User: How does a binder grip a surface where charged arginines sit among nonpolar side chains and exposed backbone? My target is an SH3b domain-containing protein from Phreatobacter, and the binder is a nanobody.

Target: MTRLPSHARRTALAAAVCALMGAASPAHAINAVCEVLPTSDGFAALRAGPSTDARLIARMKTGHSVHLRARNQGEVIRSGPWTQVIYWPNGELYIPSQPEFRTGQIGWVAQRLIGDCG

Starting nanobody: QVQLVESGGGLAKPGGSLRLSCVATGTIDSIDVLGWYRQAPGKDRELVAEITSSGATYYADSVKGRFTISRDDAKNAVYLQMSDLKSEDTAVYYCNIEEDFYVGGIIEVEDYWGQGTRVTVSS

Folding the sequences together gives this model.
């Protein structure tokens, strides 16, 4: 099943709606920016897939921020105990309108290793 | 508005090679993830390979070491080099592009799909 036709039509409409929503963006119920929680090793693994056997992309330092990725109007992308995030090794956060956004590393992290989302 | 055109499918013998191409046309602000999926008769569509804007790649276990994904941002294209083909690789192959946009404080993903290109591997 595809979701693309309705979203493609909403691209122009979504831009107008996004501007209005962006101007009034509240401290949000979604809580899409999370921190890497303390671990014994000082990092959380960012992996290529939702599995402990998946290739390591990065060691995300404790206290660094990650951005959650979502579909279907805020449904966080998850697979079992895994959540998909974007991580920048410098600990910064970027959004798609910034050139630096495309330097982000998209991958999977165990849900229990991120928190304090807000 | 955004159209994905796959090409390069066809008939191959076991052990052979094919190169799939997918070119995106239309208005798209960024290409954040490109991927190849496949669907064999009677089965669900499955991820074969993907490549992110940072260059990180993922491969299904069944194709690791045999398939290579690559991208050409100047052409808005993604490629799948398939080597050592097996009968189990027979499927319709679909390219997928994910575009990330920021709305309401979250990164929302929009997917675009091609129409598919058939790959048949037969002895």
């Amino acid at each position: 099943m595809t979701r693309l036709p309705s979203h493609a039509r909403r691209t122009a409409l979504a831009a107008a709606v996004c501007a209005l929503m962006g101007a009034a963006s509240p401290a949000h119920a979604i809580n899409a920016v999370c921190e890497v929680l303390p671990t014994s090793d000082g990092f959380a693994a960012l992996r290529a897939g939702p599995s402990t056997d998946a290739r390591l992309i990065a060691r995300m330092k404790t206290g660094h921020s990650v951005h959650l990725r979502a579909r279907n109007q805020g449904e966080v992308i998850r697979s079992g105990p895994w959540t998909q995030v974007i991580y920048w090794p410098n600990g910064e956060l970027y959004i798609p309108s910034q050139p630096e956004f495309r330097t982000g590393q998209i991958g999977w992290v165990a849900q229990r290793l991120i928190g304090d989302c807000g | 508005q955004v159209q994905l055109v796959e090409s390069g499918g066809g008939l191959a013998k076991p052990g052979g090679s094919l190169r799939l191409s997918c070119v995106a046309t239309g208005t798209i602000d960024s290409i954040d993830v490109l991927g190849w999926y496949r669907q064999a008769p009677g089965k669900d569509r499955e991820l074969v390979a993907e490549i992110t804007s940072s260059g990180a790649t993922y491969y299904a276990d069944s194709v690791k070491g045999r398939f290579t994904i690559s991208r050409d941002d100047a052409k808005n294209a993604v490629y799948l080099q398939m080597s050592d083909l097996k009968s189990e690789d027979t499927a319709v192959y679909y390219c997928n592009i994910e575009e990330d946009f920021y709305v309401g404080g979250i990164i929302e993903v929009e997917d675009y799909w091609g129409q598919g290109t058939r790959v048949t591997v037969s002895s």

Advisor: It has to complement both charge and shape. With each chain numbered sequentially, the nanobody's CDR3 loop sets Glu98, Asp100 and Asp111 against the target's Arg69 and Arg71, while CDR1 and CDR2 reach target Arg102. All the structures and binding effects here are predicted by computer, not measured in a laboratory. Each mutant is compared with the template, the best design so far.

User: Would you expect V33A to help this binder engage the target?

Advisor: No, it is predicted to hinder engagement. Val33 in CDR1 only grazes target Arg69 and Ile106, but alanine keeps no lasting contact and the binder shifts. Valine's bulk may help position the loop.

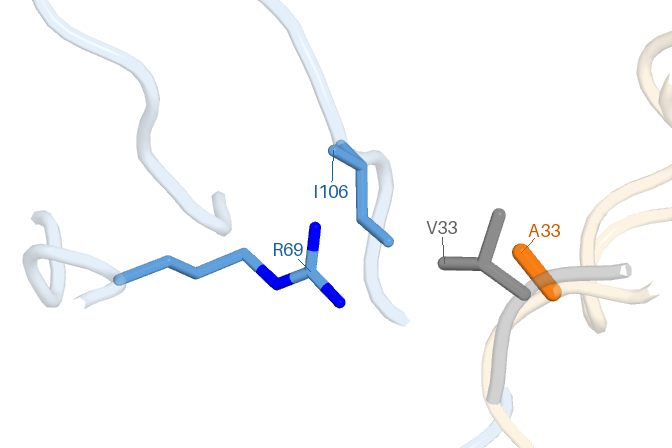
V33A near target Arg69 and Ile106, with the old side chain gray, the new one orange and target residues blue. Dashes in these pictures mark polar contacts in a single prediction; the discussion ignores those that don't recur across predictions.

User: Would S53E+Y102L be a stronger or a weaker candidate?

Advisor: Weaker, the prediction suggests. In CDR2, Glu53 gains a salt bridge to target Arg102 but loses serine's hydrogen bond to that residue's backbone. In CDR3, Leu102 rests on target Ile95 and Pro96 as tyrosine does. The lost bond is a plausible cause, though neither mutation is isolated.

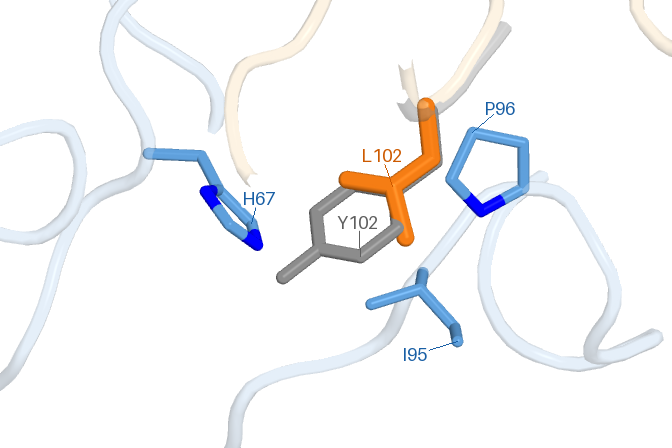
Y102L beside target His67, Ile95 and Pro96.

User: Would V103P+E108P bind any differently from the template?

Advisor: Yes, far more weakly, as modelled. In the template's CDR3, Val103 has no stable contact, while Glu108 lies against target Ala70 and Gln73 and hydrogen-bonds to the backbone of Gln73 and Gly74. Prolines cannot supply those bonds and may distort the loop, but the mutant cannot be placed reliably, so its contacts are unknown.

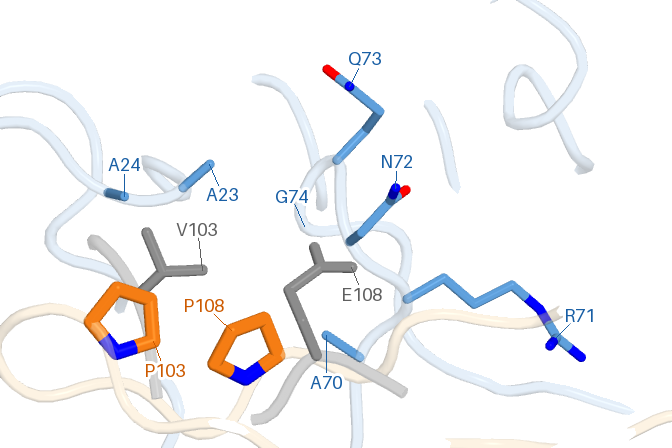
V103P+E108P with target Ala70, Gln73, Gly74 and neighbours.

User: Does Y102S+Y112L strengthen the binder's hold?

Advisor: No, predicted binding gets weaker. Tyr102 covers target Ile95 and Pro96, whereas the small serine reaches only Pro96. Binder position 112 has no persistent contact either way. The binder moves, gaining a bond from its Asp29 backbone to target Arg102, but its Ile106 and Ile107 leave target Ala70 and Ile86, respectively. Reduced nonpolar packing may explain the decline.

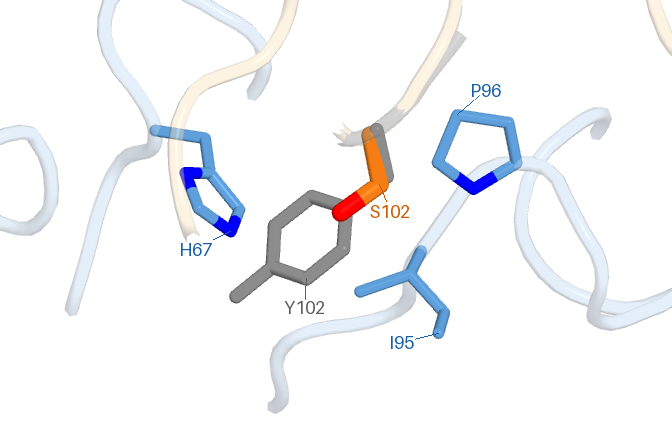
Y102S beside target His67, Ile95 and Pro96.

User: Does Y102P+I107L reduce how well the binder holds on?

Advisor: Yes, the computed hold is reduced. Pro102 also loses target Ile95, and the pose shifts. Leu107 keeps isoleucine's backbone pairing with target Ala70 and its packing against His67, Pro96 and Phe101, but misses Ile86. Side-chain shape may matter here, although either mutation could be responsible.

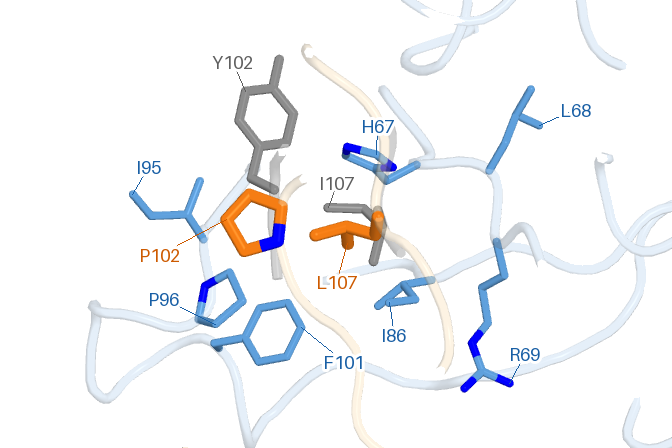
Y102P+I107L among target His67, Ile86, Ile95, Pro96 and Phe101.

User: Would you expect E110T to help engagement?

Advisor: No, predicted engagement is about the same. Glu110 in CDR3 merely brushes target His7, and threonine finds no regular partner, so this charge seems dispensable. Binder Ile106 picks up target Gly74 without evident benefit, and the mutation is not kept.

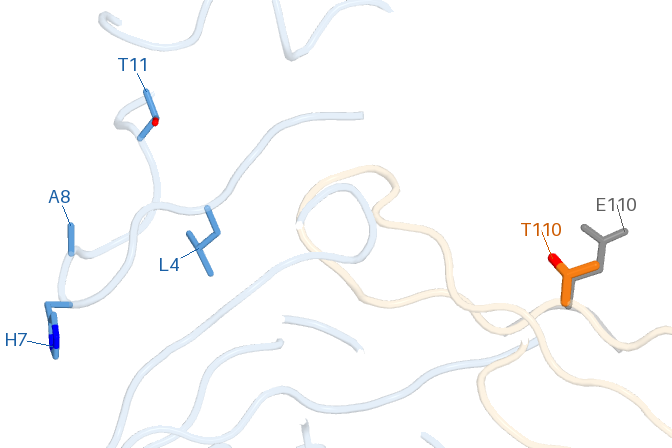
E110T near target Leu4, His7, Ala8 and Thr11.

User: Would G104M make a stronger or a weaker candidate?

Advisor: Neither; it is modelled as equivalent. Neither glycine nor methionine at this CDR3 position stays in touch with the target, so the added nonpolar surface apparently goes unused. The starting design remains the template.

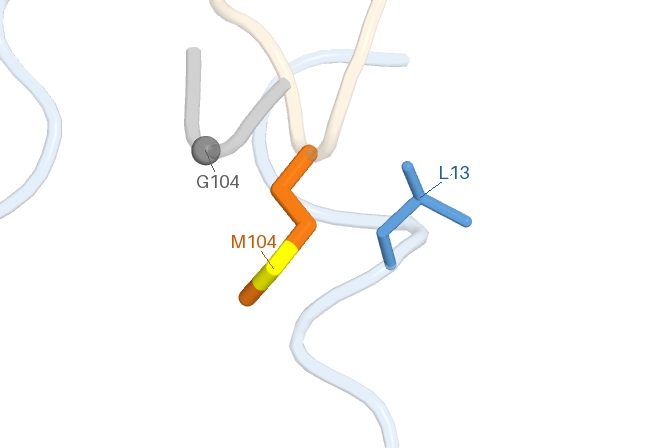
G104M near target Leu13, with the old binder laid onto the new pose.

User: Would I31Q+D100V change how the nanobody binds?

Advisor: Yes, it is expected to bind more weakly. Ile31 in CDR1 bonds to target Arg102 through its backbone. Gln31 does more, lying against target Ile86, Phe101 and Arg102 and hydrogen-bonding to the nearby backbone. Val100, however, keeps target Phe101 while losing aspartate's salt bridge to Arg69. As the binder shifts, its Ser30 meets target Arg102, its Ser53 loses the bond there, and its Ile106 leaves target Ala32 and Ala70. The losses seem to outweigh the gains.

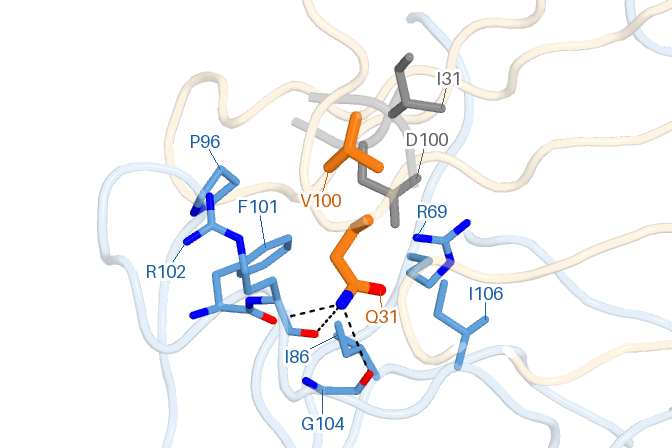
I31Q+D100V with target Arg69, Ile86, Phe101 and Arg102, the old binder overlaid on the new pose.

User: Does D100F+I107R strengthen the hold?

Advisor: No, computed binding gets much weaker, and the binder docks differently. Phe100 retains target Phe101 but cannot form the salt bridge to Arg69. Arg107 abandons the target's His67, Ile86, Pro96 and Phe101 patch, instead resting on Arg71 and bonding to the backbone of Ala70 and Arg71. Together they remove a matched charge and put one where nonpolar packing probably suits better.

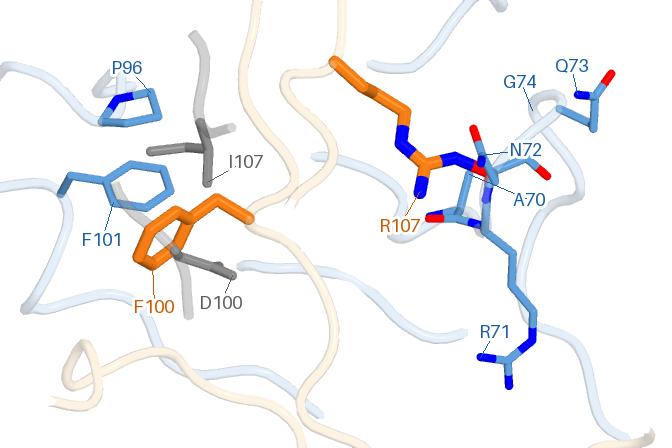
D100F+I107R with target Ala70, Arg71, Pro96 and Phe101, the old binder overlaid on the new pose.

User: Does S54D loosen the binder's grip?

Advisor: Yes, the predicted grip is looser. Ser54 in CDR2 hydrogen-bonds to the backbone of target Gly104, while aspartate settles on nothing. The shifted binder gains a salt bridge from Glu98 to target Arg9, but its Thr57, Ile106 and Ile107 lose target Arg55, Ile30 and Ile86, respectively. A carboxylate may be poorly suited to this stretch of backbone.

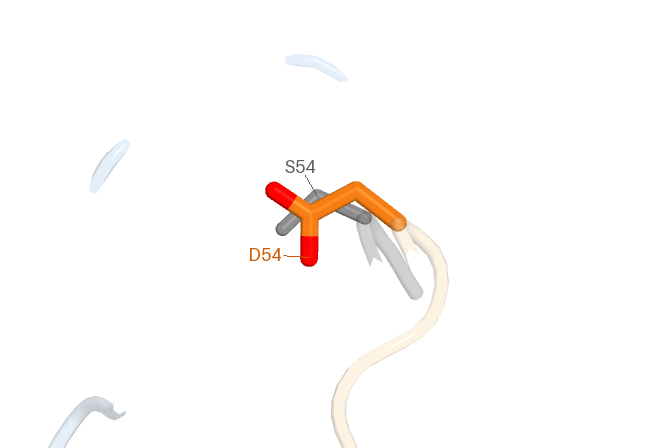
S54D with the old binder laid onto the new pose and no target residue near enough to draw.

User: Would you expect V109L+E110K to help?

Advisor: No, it is predicted to hinder engagement greatly, which the contacts don't explain. Leu109 in CDR3 preserves valine's backbone pairing with target Ala70 and packing against Arg69 and Arg71, and adds Ile77. Binder Asp32 gains target Phe101, and Lys110 gives up only a faint touch on target His7. A positive charge might be unwelcome near an arginine-rich surface, but leucine could equally be at fault.

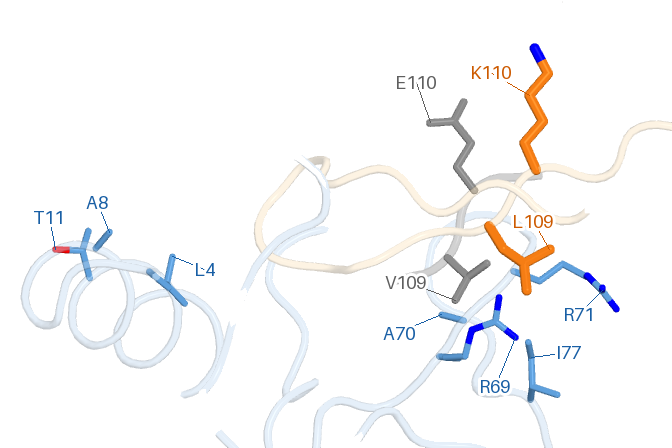
V109L+E110K with target Arg69, Ala70, Arg71 and Ile77.

User: Would S53N+S54T be a stronger or a weaker candidate?

Advisor: Stronger, by the prediction, and it becomes the template. The CDR2 serines bond to the backbone of target Arg102 and Gly104. Now Asn53 reaches both, though it no longer packs against Arg102, and Thr54 leans on target Gln105. The pose adjusts, bringing binder Val33 onto target Ile106 and binder Ala56 onto target Ile57. The pair seems to add packing while preserving hydrogen bonding, but neither mutation can be credited alone.

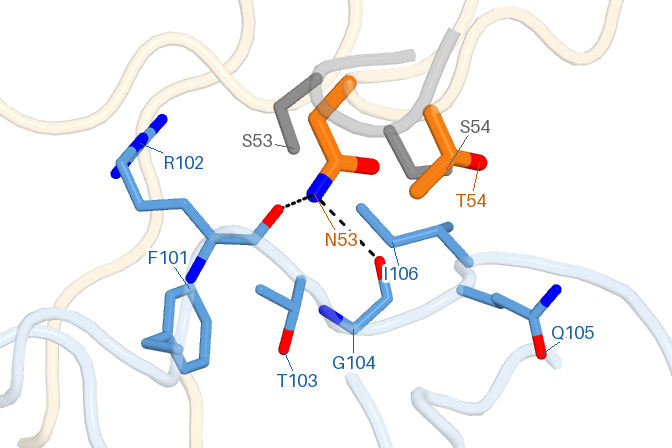
S53N+S54T along target Phe101 through Ile106.

User: Would S30G+D100T bind any differently from this new template?

Advisor: Yes, far more weakly, as computed. Here the backbone of Ser30 in CDR1 bonds to target Arg102, which glycine hardly reaches. Thr100 only skims target Arg69 and Phe101, losing aspartate's salt bridge and packing, and binder Ile106 slips off target Ala70 as the pose moves. Every mutant replacing Asp100 fares worse, suggesting its charge matters, though each carries another mutation.

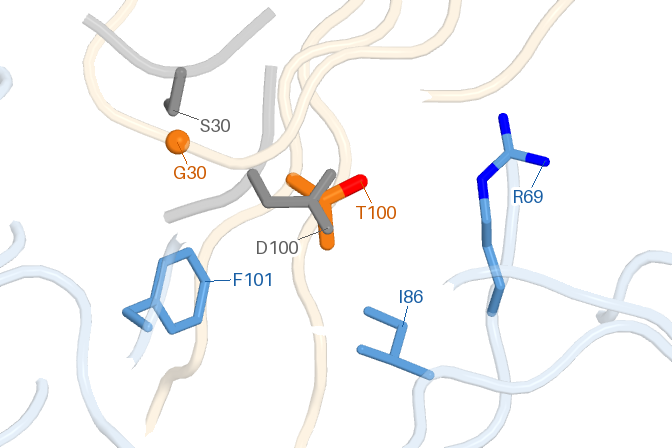
S30G+D100T with target Arg69, Ile86 and Phe101, the old binder overlaid on the new pose.

User: Does V33I strengthen the hold?

Advisor: No, modelled binding gets weaker. Isoleucine meets target Ile106 just as valine does, but the binder shifts: its Thr54 loses target Gln105, and its own Ile106 loses target Ala32 and Ala70. Since alanine also does worse on the earlier template, valine may be about the size this spot accommodates.

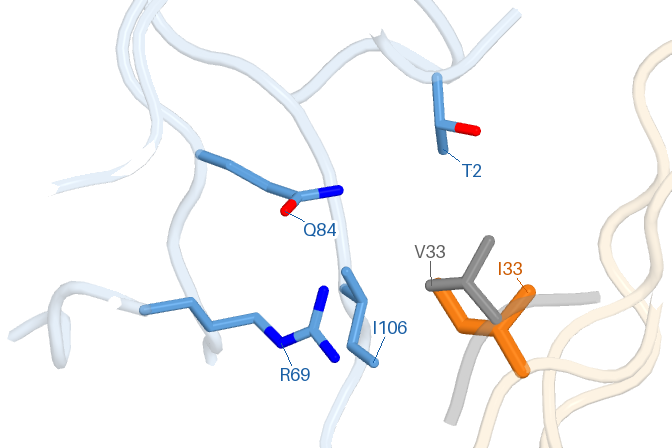
V33I near target Thr2, Arg69, Gln84 and Ile106.

User: Does Y58N reduce how well the binder holds on?

Advisor: No, the predicted hold becomes firmer, and the mutation is kept. Tyr58 in CDR2 lies across target Ala48, Gly49 and Pro50, whereas asparagine touches only Ala48. The contacts alone don't account for the gain. The pose shifts, so perhaps the smaller side chain lets the binder seat better.

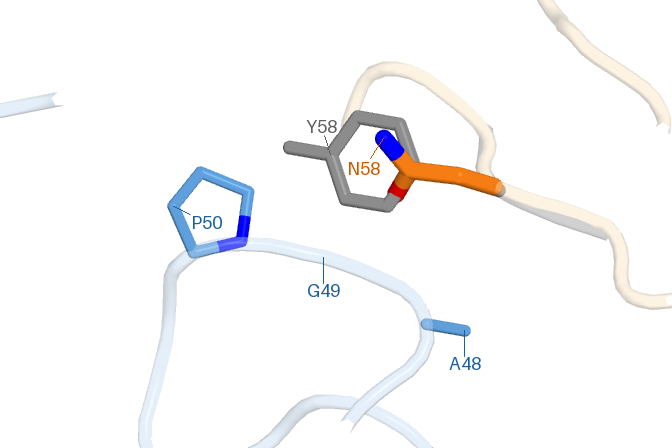
Y58N beside target Ala48, Gly49 and Pro50.

User: Which design comes out best overall?

Advisor: The one carrying S53N+S54T+Y58N, all in CDR2. It is predicted to bind far better than the start, with a confidently modelled interface.

Final nanobody: QVQLVESGGGLAKPGGSLRLSCVATGTIDSIDVLGWYRQAPGKDRELVAEITNTGATNYADSVKGRFTISRDDAKNAVYLQMSDLKSEDTAVYYCNIEEDFYVGGIIEVEDYWGQGTRVTVSS

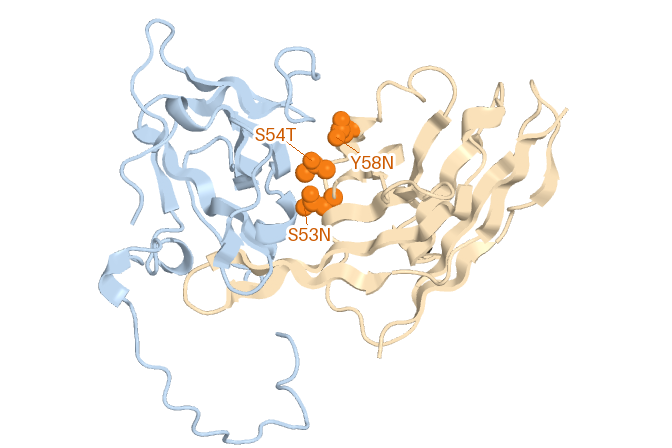
The whole final complex, with the target pale blue, the binder pale orange and the S53N+S54T+Y58N side chains as orange spheres.

User: What does this target want from a binder?

Advisor: The predictions favor a CDR3 that combines acidic and nonpolar side chains. Binder Glu98, Asp100 and Asp111 answer target Arg69 and Arg71. A large side chain such as Tyr102 covers target Ile95 and Pro96, while Ile107 fits against target His67, Ile86, Pro96 and Phe101. The backbones of Ile107 and Val109 pair with target Ala70, and Glu108 bonds to the target's backbone around Gln73.

Elsewhere on the binder, they favor modest, neutral side chains: valine at 33, asparagine at 53 for the backbone of target Arg102 together with threonine at 54 against target Gln105, and asparagine over tyrosine at 58.

They argue against resizing Val33 or placing aspartate at 54. With less certainty, because the mutations come in pairs, they also discourage replacing Asp100, shrinking Tyr102, putting a charge at 53 or 107, adding prolines to CDR3, and combining Leu109 with Lys110. Extra contacts at one position do not reliably improve predicted binding, so each mutation is best judged by what happens across the whole interface.